# An antibody Fv against holo-[acyl-carrier-protein] synthase

A glutamate on a loop between helices marks this site on holo-[acyl-carrier-protein] synthase from a Candidatus Calescamantes bacterium. Around it, hydrophobic side chains mingle with charged ones. All structures and binding outcomes here are computed, and none has been measured.

Target: MMVKGVGIDIIRISRVEKVYSTHGERFLKRVFSDEEIRYILRSEAKFLERVASTFSAKEAVFKTIGMKRPIIFREIEIIRKPFPSVRIYGHTKDEALRKGIHQIFVSISHDGDLCITIAIAVG

Starting binder: VH: QVQLQHSGGGLEQPGGSLRISCAASGFTKNVLGFSWVRQAPGKGLQWVSTISLILGLAHYADSVRGRFTVSRDTSKNMVYLQMNSLRVEDTALYYCVKYNIYKEFWGQGTLVTVSS VL: DIQMTQSPATLSVSPGETVTLSCRASQSKSGYRAWYRHKAGQAPMILVSGASKLKSGAPARFSGSGYGTEFTLTITSLQSEDFAVYYCLQKNFEGMTFGQGTKVEVK

Folding the sequences together gives this model.
């Protein structure tokens, strides 16, 4: 297996809070799959943290593929069982396969208001 | 200001059915859900059910699961609790609670009495 | 099934006293914790959420702490409106459970 791309994303949870406060439910439905929303909703105390970490992971994954914006966020799904793993669909999957990407790994960390994700695409 | 208006309470027989409702006005963008909480005479607070607005997921206390159904009507901005197979122990003041990640608002409650 | 046990059941105290109410959960689960004040004839009021976050509108004399299965509410310098019933709560996405209540009454 060879590394095909590396992506990193850092986001402030407070910035995500502003987006959520402005757009509410519409933002969540546009960005996240039903499974991701179920994970986000498991804890009200961690709601914003989970929105931010899932969003940041999608950004990091997108950067590993090197395709043109805009991101189709629902085509990049972050699954927790219990550690984060990545599923890719649609046009995003086609582009990843064209670039020889077989699998994408993510690691997510947060401290205070900051959430950081690294993603590594391999093929 | 957020105002929660209750209706639909009253007297019913054991085994009967009743629907109570809560009209919610005010904020709509960041509401996570609604909960029903009841207090029987001389007793403490007891959670009854919750409906999450994003996915429409409903959850119920064991004591009411299978008998009560929580639902919403977004066109009328209403939340309902359909109470079937009523029992005497369902007698209580029923509060609706509207919440988001920051705060919660409680209605004044509606009284449901179940007696033969 | 989480059971929440509050102690004491009743507390008789004078205005200006400092008191601590306790709540014990039967299981420690990932979730949300809160304390409520319930005055007769009014809807319950949330005071503290999480481990110790004072809610907007709650008086500064209230503070919370705790970890694992045990958490507390401290009321410094009791005021007349603080003679009420207090409930602890634990919840997660599957449901929530209130404690049985602690009545704080004037001595």
């Amino acid at each position: 297996m060879m590394v095909k791309g590396v992506g990193i994303d850092i986001i402030r949870i407070s910035r995500v809070e502003k987006v959520y406060s402005t757009h509410g439910e519409r933002f969540l439905k546009r960005v996240f799959s039903d499974e991701e929303i179920r994970y986000i909703l498991r804890s009200e105390a961690k709601f914003l943290e989970r929105v931010a970490s899932t969003f940041s992971a999608k950004e990091a994954v997108f950067k590993t593929i090197g395709m043109k914006r805009p991101i189709i966020f629902r085509e990049i799904e972050i699954i927790r069982k219990p550690f984060p793993s990545v599923r890719i669909y649609g046009h995003t999957k086609d582009e990843a396969l064209r670039k020889g990407i077989h699998q994408i790994f993510v690691s997510i960390s947060h401290d205070g208001d900051l959430c950081i994700t690294i993603a590594i695409a391999v093929g | 200001q957020v105002q929660l208006q209750h209706s639909g309470g009253g007297l019913e027989q054991p085994g009967g059915s009743l629907r109570i409702s809560c009209a919610a006005s005010g904020f709509t963008k960041n509401v996570l859900g609604f909960s029903w909480v009841r207090q029987a005479p001389g007793k403490g607070l007891q959670w009854v059910s919750t409906i999450s607005l994003i996915l429409g997921l409903a959850h119920y206390a064991d004591s009411v699961r299978g008998r009560f159904t929580v639902s919403r009507d977004t066109s009328k901005n209403m939340v309902y609790l359909q109470m079937n197979s009523l029992r005497v122990e369902d007698t209580a003041l029923y509060y609706c609670v509207k919440y988001n990640i920051y705060k919660e608002f409680w209605g004044q409650g509606t009284l449901v009495t179940v007696s033969s | 099934d989480i059971q929440m046990t509050q102690s004491p059941a009743t507390l008789s105290v004078s205005p200006g006293e400092t008191v601590t109410l306790s709540c014990r959960a039967s299981q420690s689960k990932s979730g949300y914790r809160a304390w409520y004040r319930h005055k007769a004839g009014q809807a319950p009021m949330i005071l503290v959420s999480g481990a110790s976050k004072l809610k907007s509108g709650a008086p500064a004399r209230f503070s919370g702490s705790g970890y694992g299965t045990e958490f507390t509410l401290t009321i410094t310098s009791l005021q007349s409106e603080d003679f009420a019933v207090y409930y602890c709560l634990q919840k997660n996405f599957e449901g929530m459970t209130f404690g049985q209540g602690t009545k704080v009454e004037v001595k």

Numbering runs sequentially along each chain. Initially, heavy-chain Leu32 and Tyr99 lie against that glutamate, target Glu44, while light-chain Lys91 forms a salt bridge with it. Each variant derives from the incumbent, the best design so far.

## 1. Heavy-chain 32

Heavy-chain leucine 32, in CDR-H1 against target Glu44 and Phe47, is mutated to phenylalanine. In this model, the mutation appears to leave the binder far worse at binding. No reliable complex emerges, perhaps because the ring cannot fit. Leucine stays.

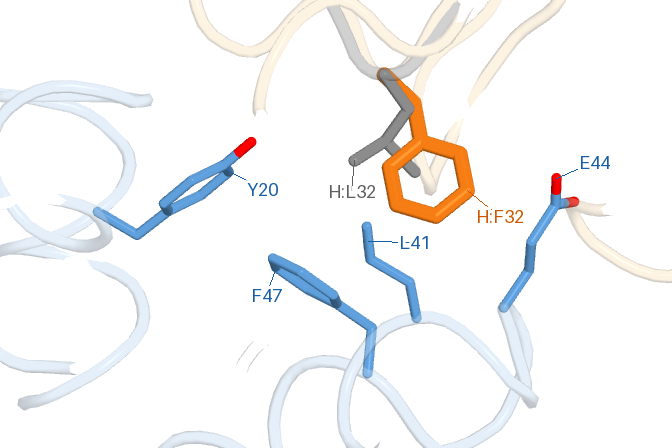
Heavy-chain leucine 32 to phenylalanine near target Glu44 and Phe47, with the old side chain gray, the new orange and target residues blue. Dashes in these pictures mark polar contacts in a single prediction; some don't hold up in repeat predictions, and the text doesn't count them.

## 2. Heavy-chain 53, light-chain 32

Heavy-chain leucine 53, grazing target Glu25, becomes threonine; light-chain tyrosine 32, grazing target Ala45, becomes phenylalanine. Predicted affinity rises, and this variant becomes the incumbent. Both residues remain peripheral, near target Glu25 and Glu44 respectively, while heavy-chain Ile54 gains contact with target Lys29. The benefit may be indirect and cannot be assigned to either mutation.

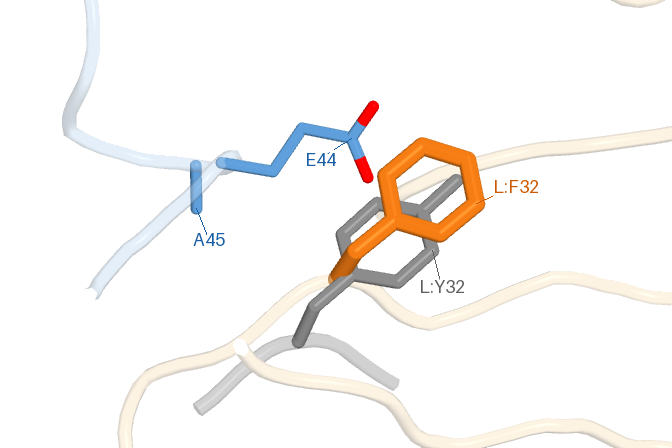
Light-chain tyrosine 32 to phenylalanine near target Glu44 and Ala45.

## 3. Heavy-chain 32 and 100

Heavy-chain leucine 32, against target Glu44 and Phe47, becomes isoleucine; heavy-chain asparagine 100, without a stable contact, becomes aspartate. The computed consequence is greatly weakened binding, so both are dropped. The model finds no dependable arrangement. Altered branching or added negative charge could be responsible.

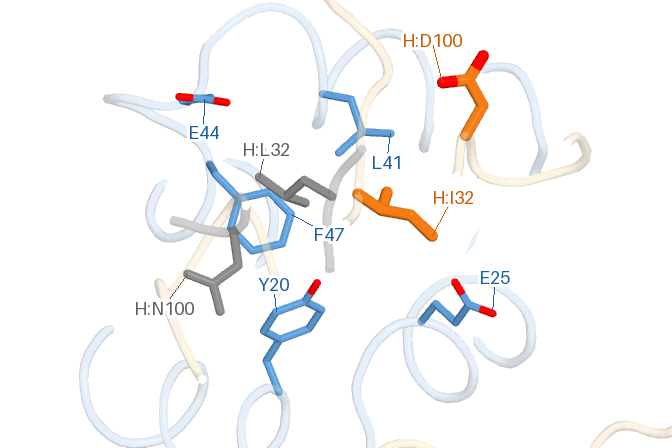
Heavy-chain leucine 32 to isoleucine and asparagine 100 to aspartate, with target Tyr20, Glu44 and Phe47.

## 4. Heavy-chain 57, light-chain 93

Heavy-chain leucine 57, against target Arg38, becomes isoleucine; light-chain phenylalanine 93, against target Arg42, becomes histidine. With these mutations, the complex is expected to form more readily, and both are kept. Each residue still rests on the same arginine, so the contacts leave the gain unexplained.

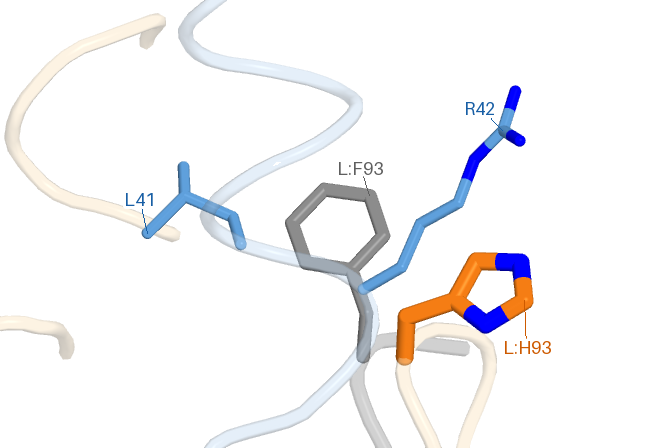
Light-chain phenylalanine 93 to histidine beside target Leu41 and Arg42.

## 5. Heavy-chain 52

Heavy-chain serine 52, in CDR-H2 and lacking any lasting target contact, becomes tyrosine. This variant is predicted to engage the target far more strongly than the incumbent, which it replaces. Tyrosine packs against target Leu41 and Glu44 and hydrogen-bonds to the latter. Its ring probably fills space that serine leaves empty, delivering a hydroxyl to the glutamate. Hydrogen bonds also appear from heavy-chain Thr53 to target Glu25 and from heavy-chain Asn30 to the target Ser21 backbone.

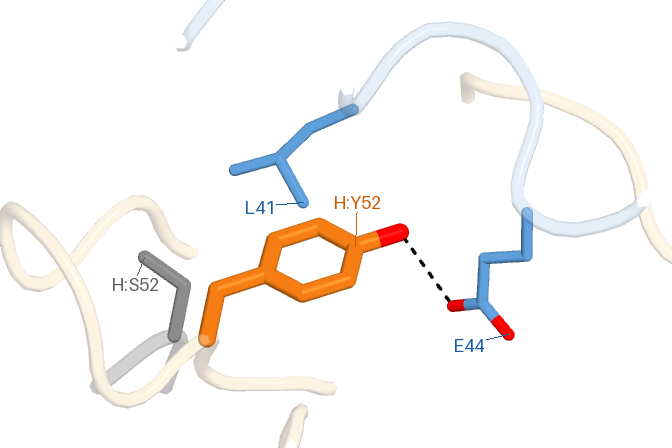
Heavy-chain serine 52 to tyrosine beside target Leu41 and Glu44.

## 6. Heavy-chain 57 and 102

Heavy-chain isoleucine 57, now only brushing target Arg38 and Leu41, becomes tyrosine; heavy-chain tyrosine 102, hydrogen-bonded to target Glu17, becomes aspartate. In the model, the pair leaves the binder worse at binding and is discarded. Tyr57 packs more fully on its neighbours, but Asp102 puts negative charge beside Glu17. That repulsion plausibly outweighs the added packing.

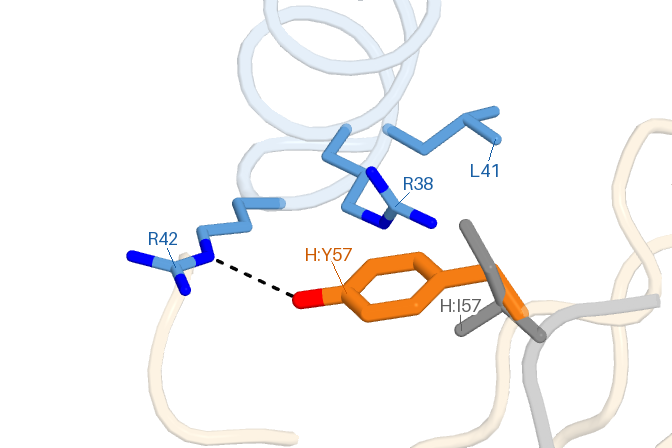
Heavy-chain isoleucine 57 to tyrosine near target Arg38, Leu41 and Arg42.

## 7. Heavy-chain 31 and 101

Heavy-chain valine 31, skimming target Glu25, becomes lysine; heavy-chain isoleucine 101, in CDR-H3 against target Tyr20, Phe47 and Leu48, becomes valine. Modelled affinity falls sharply, and the incumbent stands. Lys31 lies against Glu25 without a salt bridge, Val101 retains only Phe47, and heavy-chain Asn30 loses its hydrogen bond. Poorer hydrophobic coverage is a likely contributor.

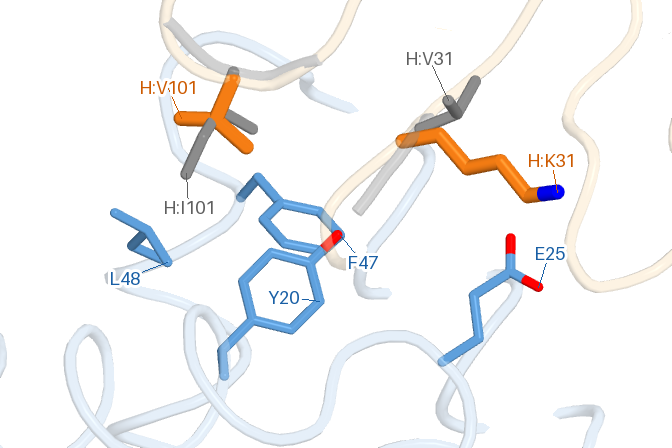
Heavy-chain valine 31 to lysine and isoleucine 101 to valine, with target Tyr20, Glu25, Phe47 and Leu48.

## 8. Heavy-chain 52 and 54

Heavy-chain tyrosine 52, against target Leu41 and Glu44, becomes aspartate. Heavy-chain isoleucine 54, which lies across target Glu25, Leu28, Lys29 and Ile37 and hydrogen-bonds to Glu25 through its backbone, becomes proline. The predicted consequence is weaker binding; neither is kept. Asp52 touches only Leu41, and Pro54, lacking a backbone NH, touches Leu28 and Leu41. Heavy-chain Thr53 and Tyr99 also lose hydrogen bonds, which a new salt bridge from heavy-chain Arg72 to target Glu25 apparently cannot offset.

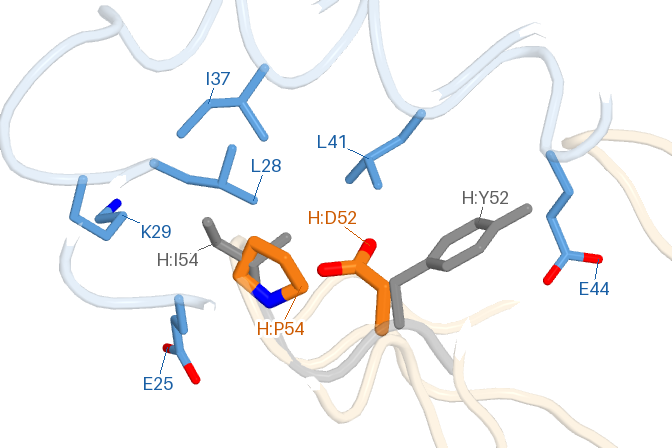
Heavy-chain tyrosine 52 to aspartate and isoleucine 54 to proline, with target Glu25, Leu28, Leu41 and Glu44.

## 9. Heavy-chain 30, light-chain 30

Heavy-chain asparagine 30, hydrogen-bonded to the target Ser21 backbone, becomes glycine; light-chain serine 30, grazing target Lys46, becomes alanine. The complex is expected to form less readily, so both revert. Gly30 bonds through its backbone to target Tyr20, while Ala30 has no persistent partner. Lost packing on Ser21 and glycine's flexibility may explain the decline.

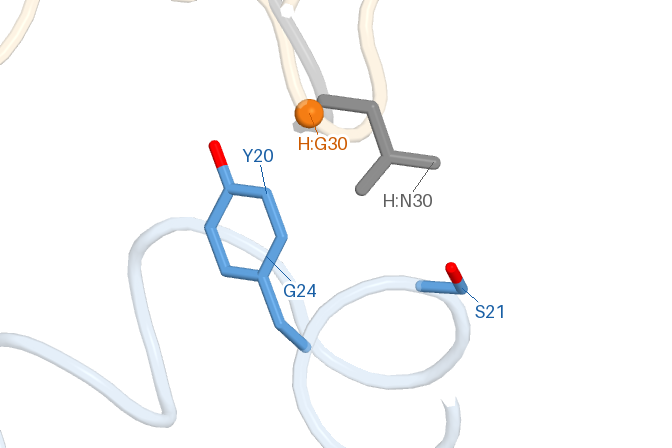
Heavy-chain asparagine 30 to glycine near target Tyr20, Ser21 and Gly24.

## 10. Heavy-chain 54 and 55

Heavy-chain isoleucine 54, spanning target Glu25, Leu28, Lys29 and Ile37, becomes valine; heavy-chain leucine 55, against target Asp34, Ile37 and Arg38, becomes asparagine. The variant is predicted to bind less strongly than the incumbent and is set aside. Val54 loses Lys29 and the backbone hydrogen bond, while Asn55 makes only glancing contacts. This helical surface seems to prefer more hydrocarbon.

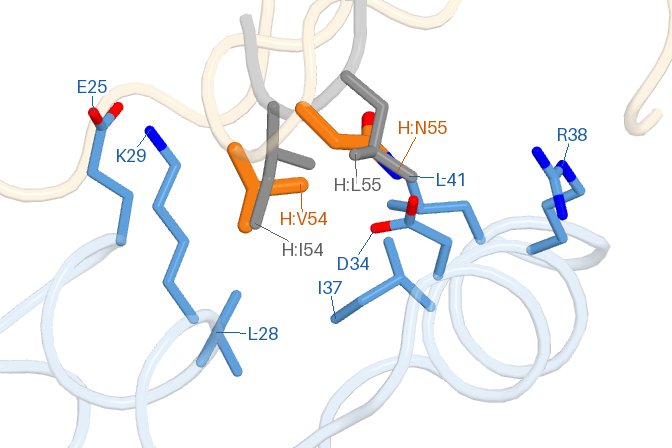
Heavy-chain isoleucine 54 to valine and leucine 55 to asparagine, with target Glu25, Lys29, Asp34 and Ile37.

## 11. Light-chain 93

Light-chain histidine 93, in CDR-L3 against target Arg42, becomes lysine. Modelled binding appears about the same, and histidine stays. Lysine also rests on Arg42, suggesting that its flexible chain can supply contact while keeping the like charges apart.

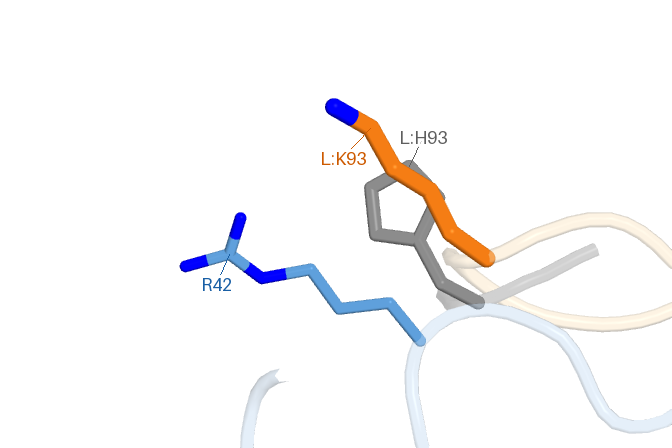
Light-chain histidine 93 to lysine beside target Arg42.

## 12. Heavy-chain 54 and 99

Heavy-chain isoleucine 54, spanning target Glu25, Leu28, Lys29 and Ile37, becomes valine; heavy-chain tyrosine 99, packed against and hydrogen-bonded to target Glu44, becomes arginine. Computed affinity falls, and both are dropped. Arg99 forms a salt bridge with Glu44 but gives up the ring's packing; Val54 loses Leu28 and the backbone hydrogen bond. The charge pair apparently does not repay these losses.

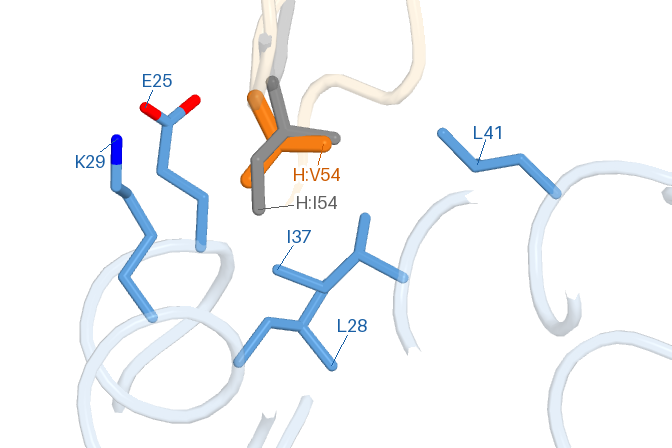
Heavy-chain isoleucine 54 to valine near target Glu25, Leu28, Lys29 and Ile37.

## 13. Heavy-chain 32 and 101

Heavy-chain leucine 32, against target Glu44 and Phe47, becomes tyrosine; heavy-chain isoleucine 101, against target Tyr20, Phe47 and Leu48, becomes phenylalanine. The predicted consequence is much weaker binding, and the incumbent remains. Tyr32 finds no stable contact, Phe101 loses Leu48, and heavy-chain Tyr52 parts from target Leu41 and Glu44. The bulky rings may unseat neighbouring loops.

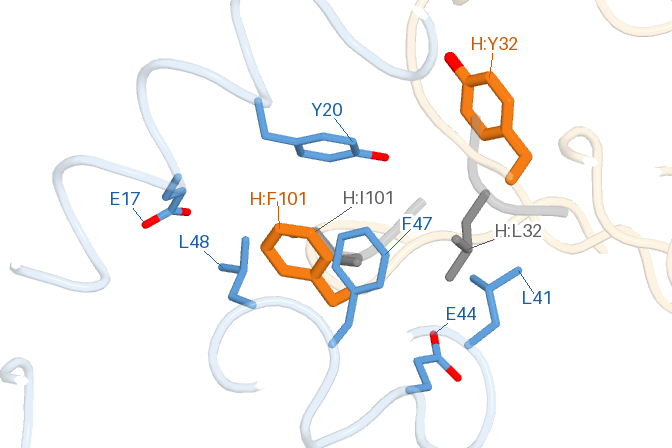
Heavy-chain leucine 32 to tyrosine and isoleucine 101 to phenylalanine, with target Tyr20, Glu44, Phe47 and Leu48.

## 14. Heavy-chain 55

Heavy-chain leucine 55, against target Asp34, Ile37 and Arg38, becomes arginine. The complex is expected to form far less readily, so leucine stays. Arginine gains a salt bridge to target Asp34, a hydrogen bond to the target Phe32 backbone and contact with target Lys29. However, it leaves Ile37 and Arg38, and heavy-chain Asn30 and Ile54 lose hydrogen bonds. Leucine's fit seems to matter more than pairing charges.

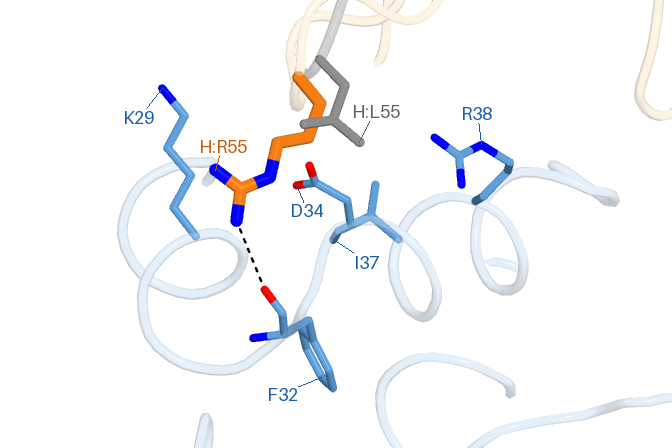
Heavy-chain leucine 55 to arginine near target Phe32, Asp34, Ile37 and Arg38.

## 15. Heavy-chain 55, light-chain 32

Heavy-chain leucine 55, against target Asp34, Ile37 and Arg38, becomes phenylalanine; light-chain phenylalanine 32, brushing target Ala45, returns to tyrosine. The variant is predicted to engage less strongly than the incumbent and is not adopted. Tyr32 remains peripheral. Phe55 exchanges Arg38 for target Lys29, while heavy-chain Thr53 and Ile54 lose their hydrogen bonds to target Glu25. Hydrophobicity without leucine's shape may be insufficient.

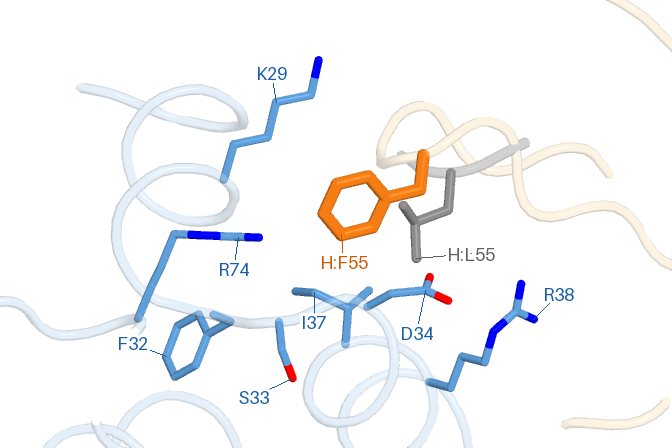
Heavy-chain leucine 55 to phenylalanine near target Lys29, Asp34, Ile37 and Arg38.

## What the predictions favor

The best design is variant 5, predicted to bind far better than the start. It carries heavy-chain Tyr52, Thr53 and Ile57 with light-chain Phe32 and His93.

Final binder: VH: QVQLQHSGGGLEQPGGSLRISCAASGFTKNVLGFSWVRQAPGKGLQWVSTIYTILGIAHYADSVRGRFTVSRDTSKNMVYLQMNSLRVEDTALYYCVKYNIYKEFWGQGTLVTVSS VL: DIQMTQSPATLSVSPGETVTLSCRASQSKSGFRAWYRHKAGQAPMILVSGASKLKSGAPARFSGSGYGTEFTLTITSLQSEDFAVYYCLQKNHEGMTFGQGTKVEVK

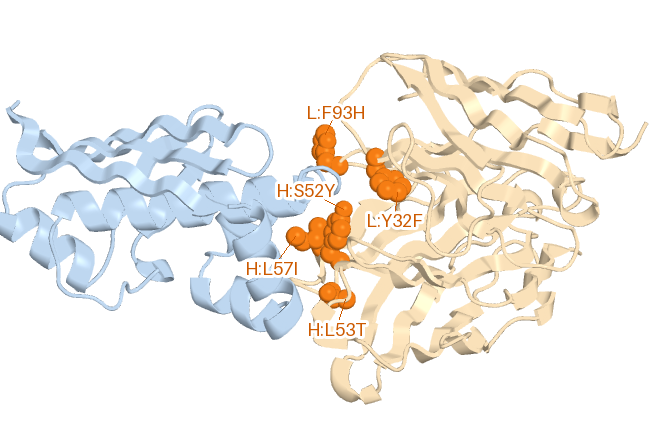
The final complex, with the target pale blue, the binder pale orange and side chains differing from the start as orange spheres.

The predictions favor surrounding target Glu44 with heavy-chain Tyr52 and Tyr99, which combine ring packing with hydrogen bonding, alongside light-chain Lys91. They favor medium-sized aliphatic side chains on the heavy chain: Leu32 and Ile101 around target Phe47, and Ile54 and Leu55 around target Ile37. At the edges, heavy-chain Asn30, Thr53 and Tyr102 supply hydrogen bonds, while light-chain 93 tolerates histidine or lysine.

Single mutations argue against phenylalanine at heavy-chain 32 and arginine at heavy-chain 55. Paired mutations caution, less conclusively, against resizing the isoleucines at heavy-chain 54 and 101, placing an acid beside target Glu17, or trading close packing for a salt bridge.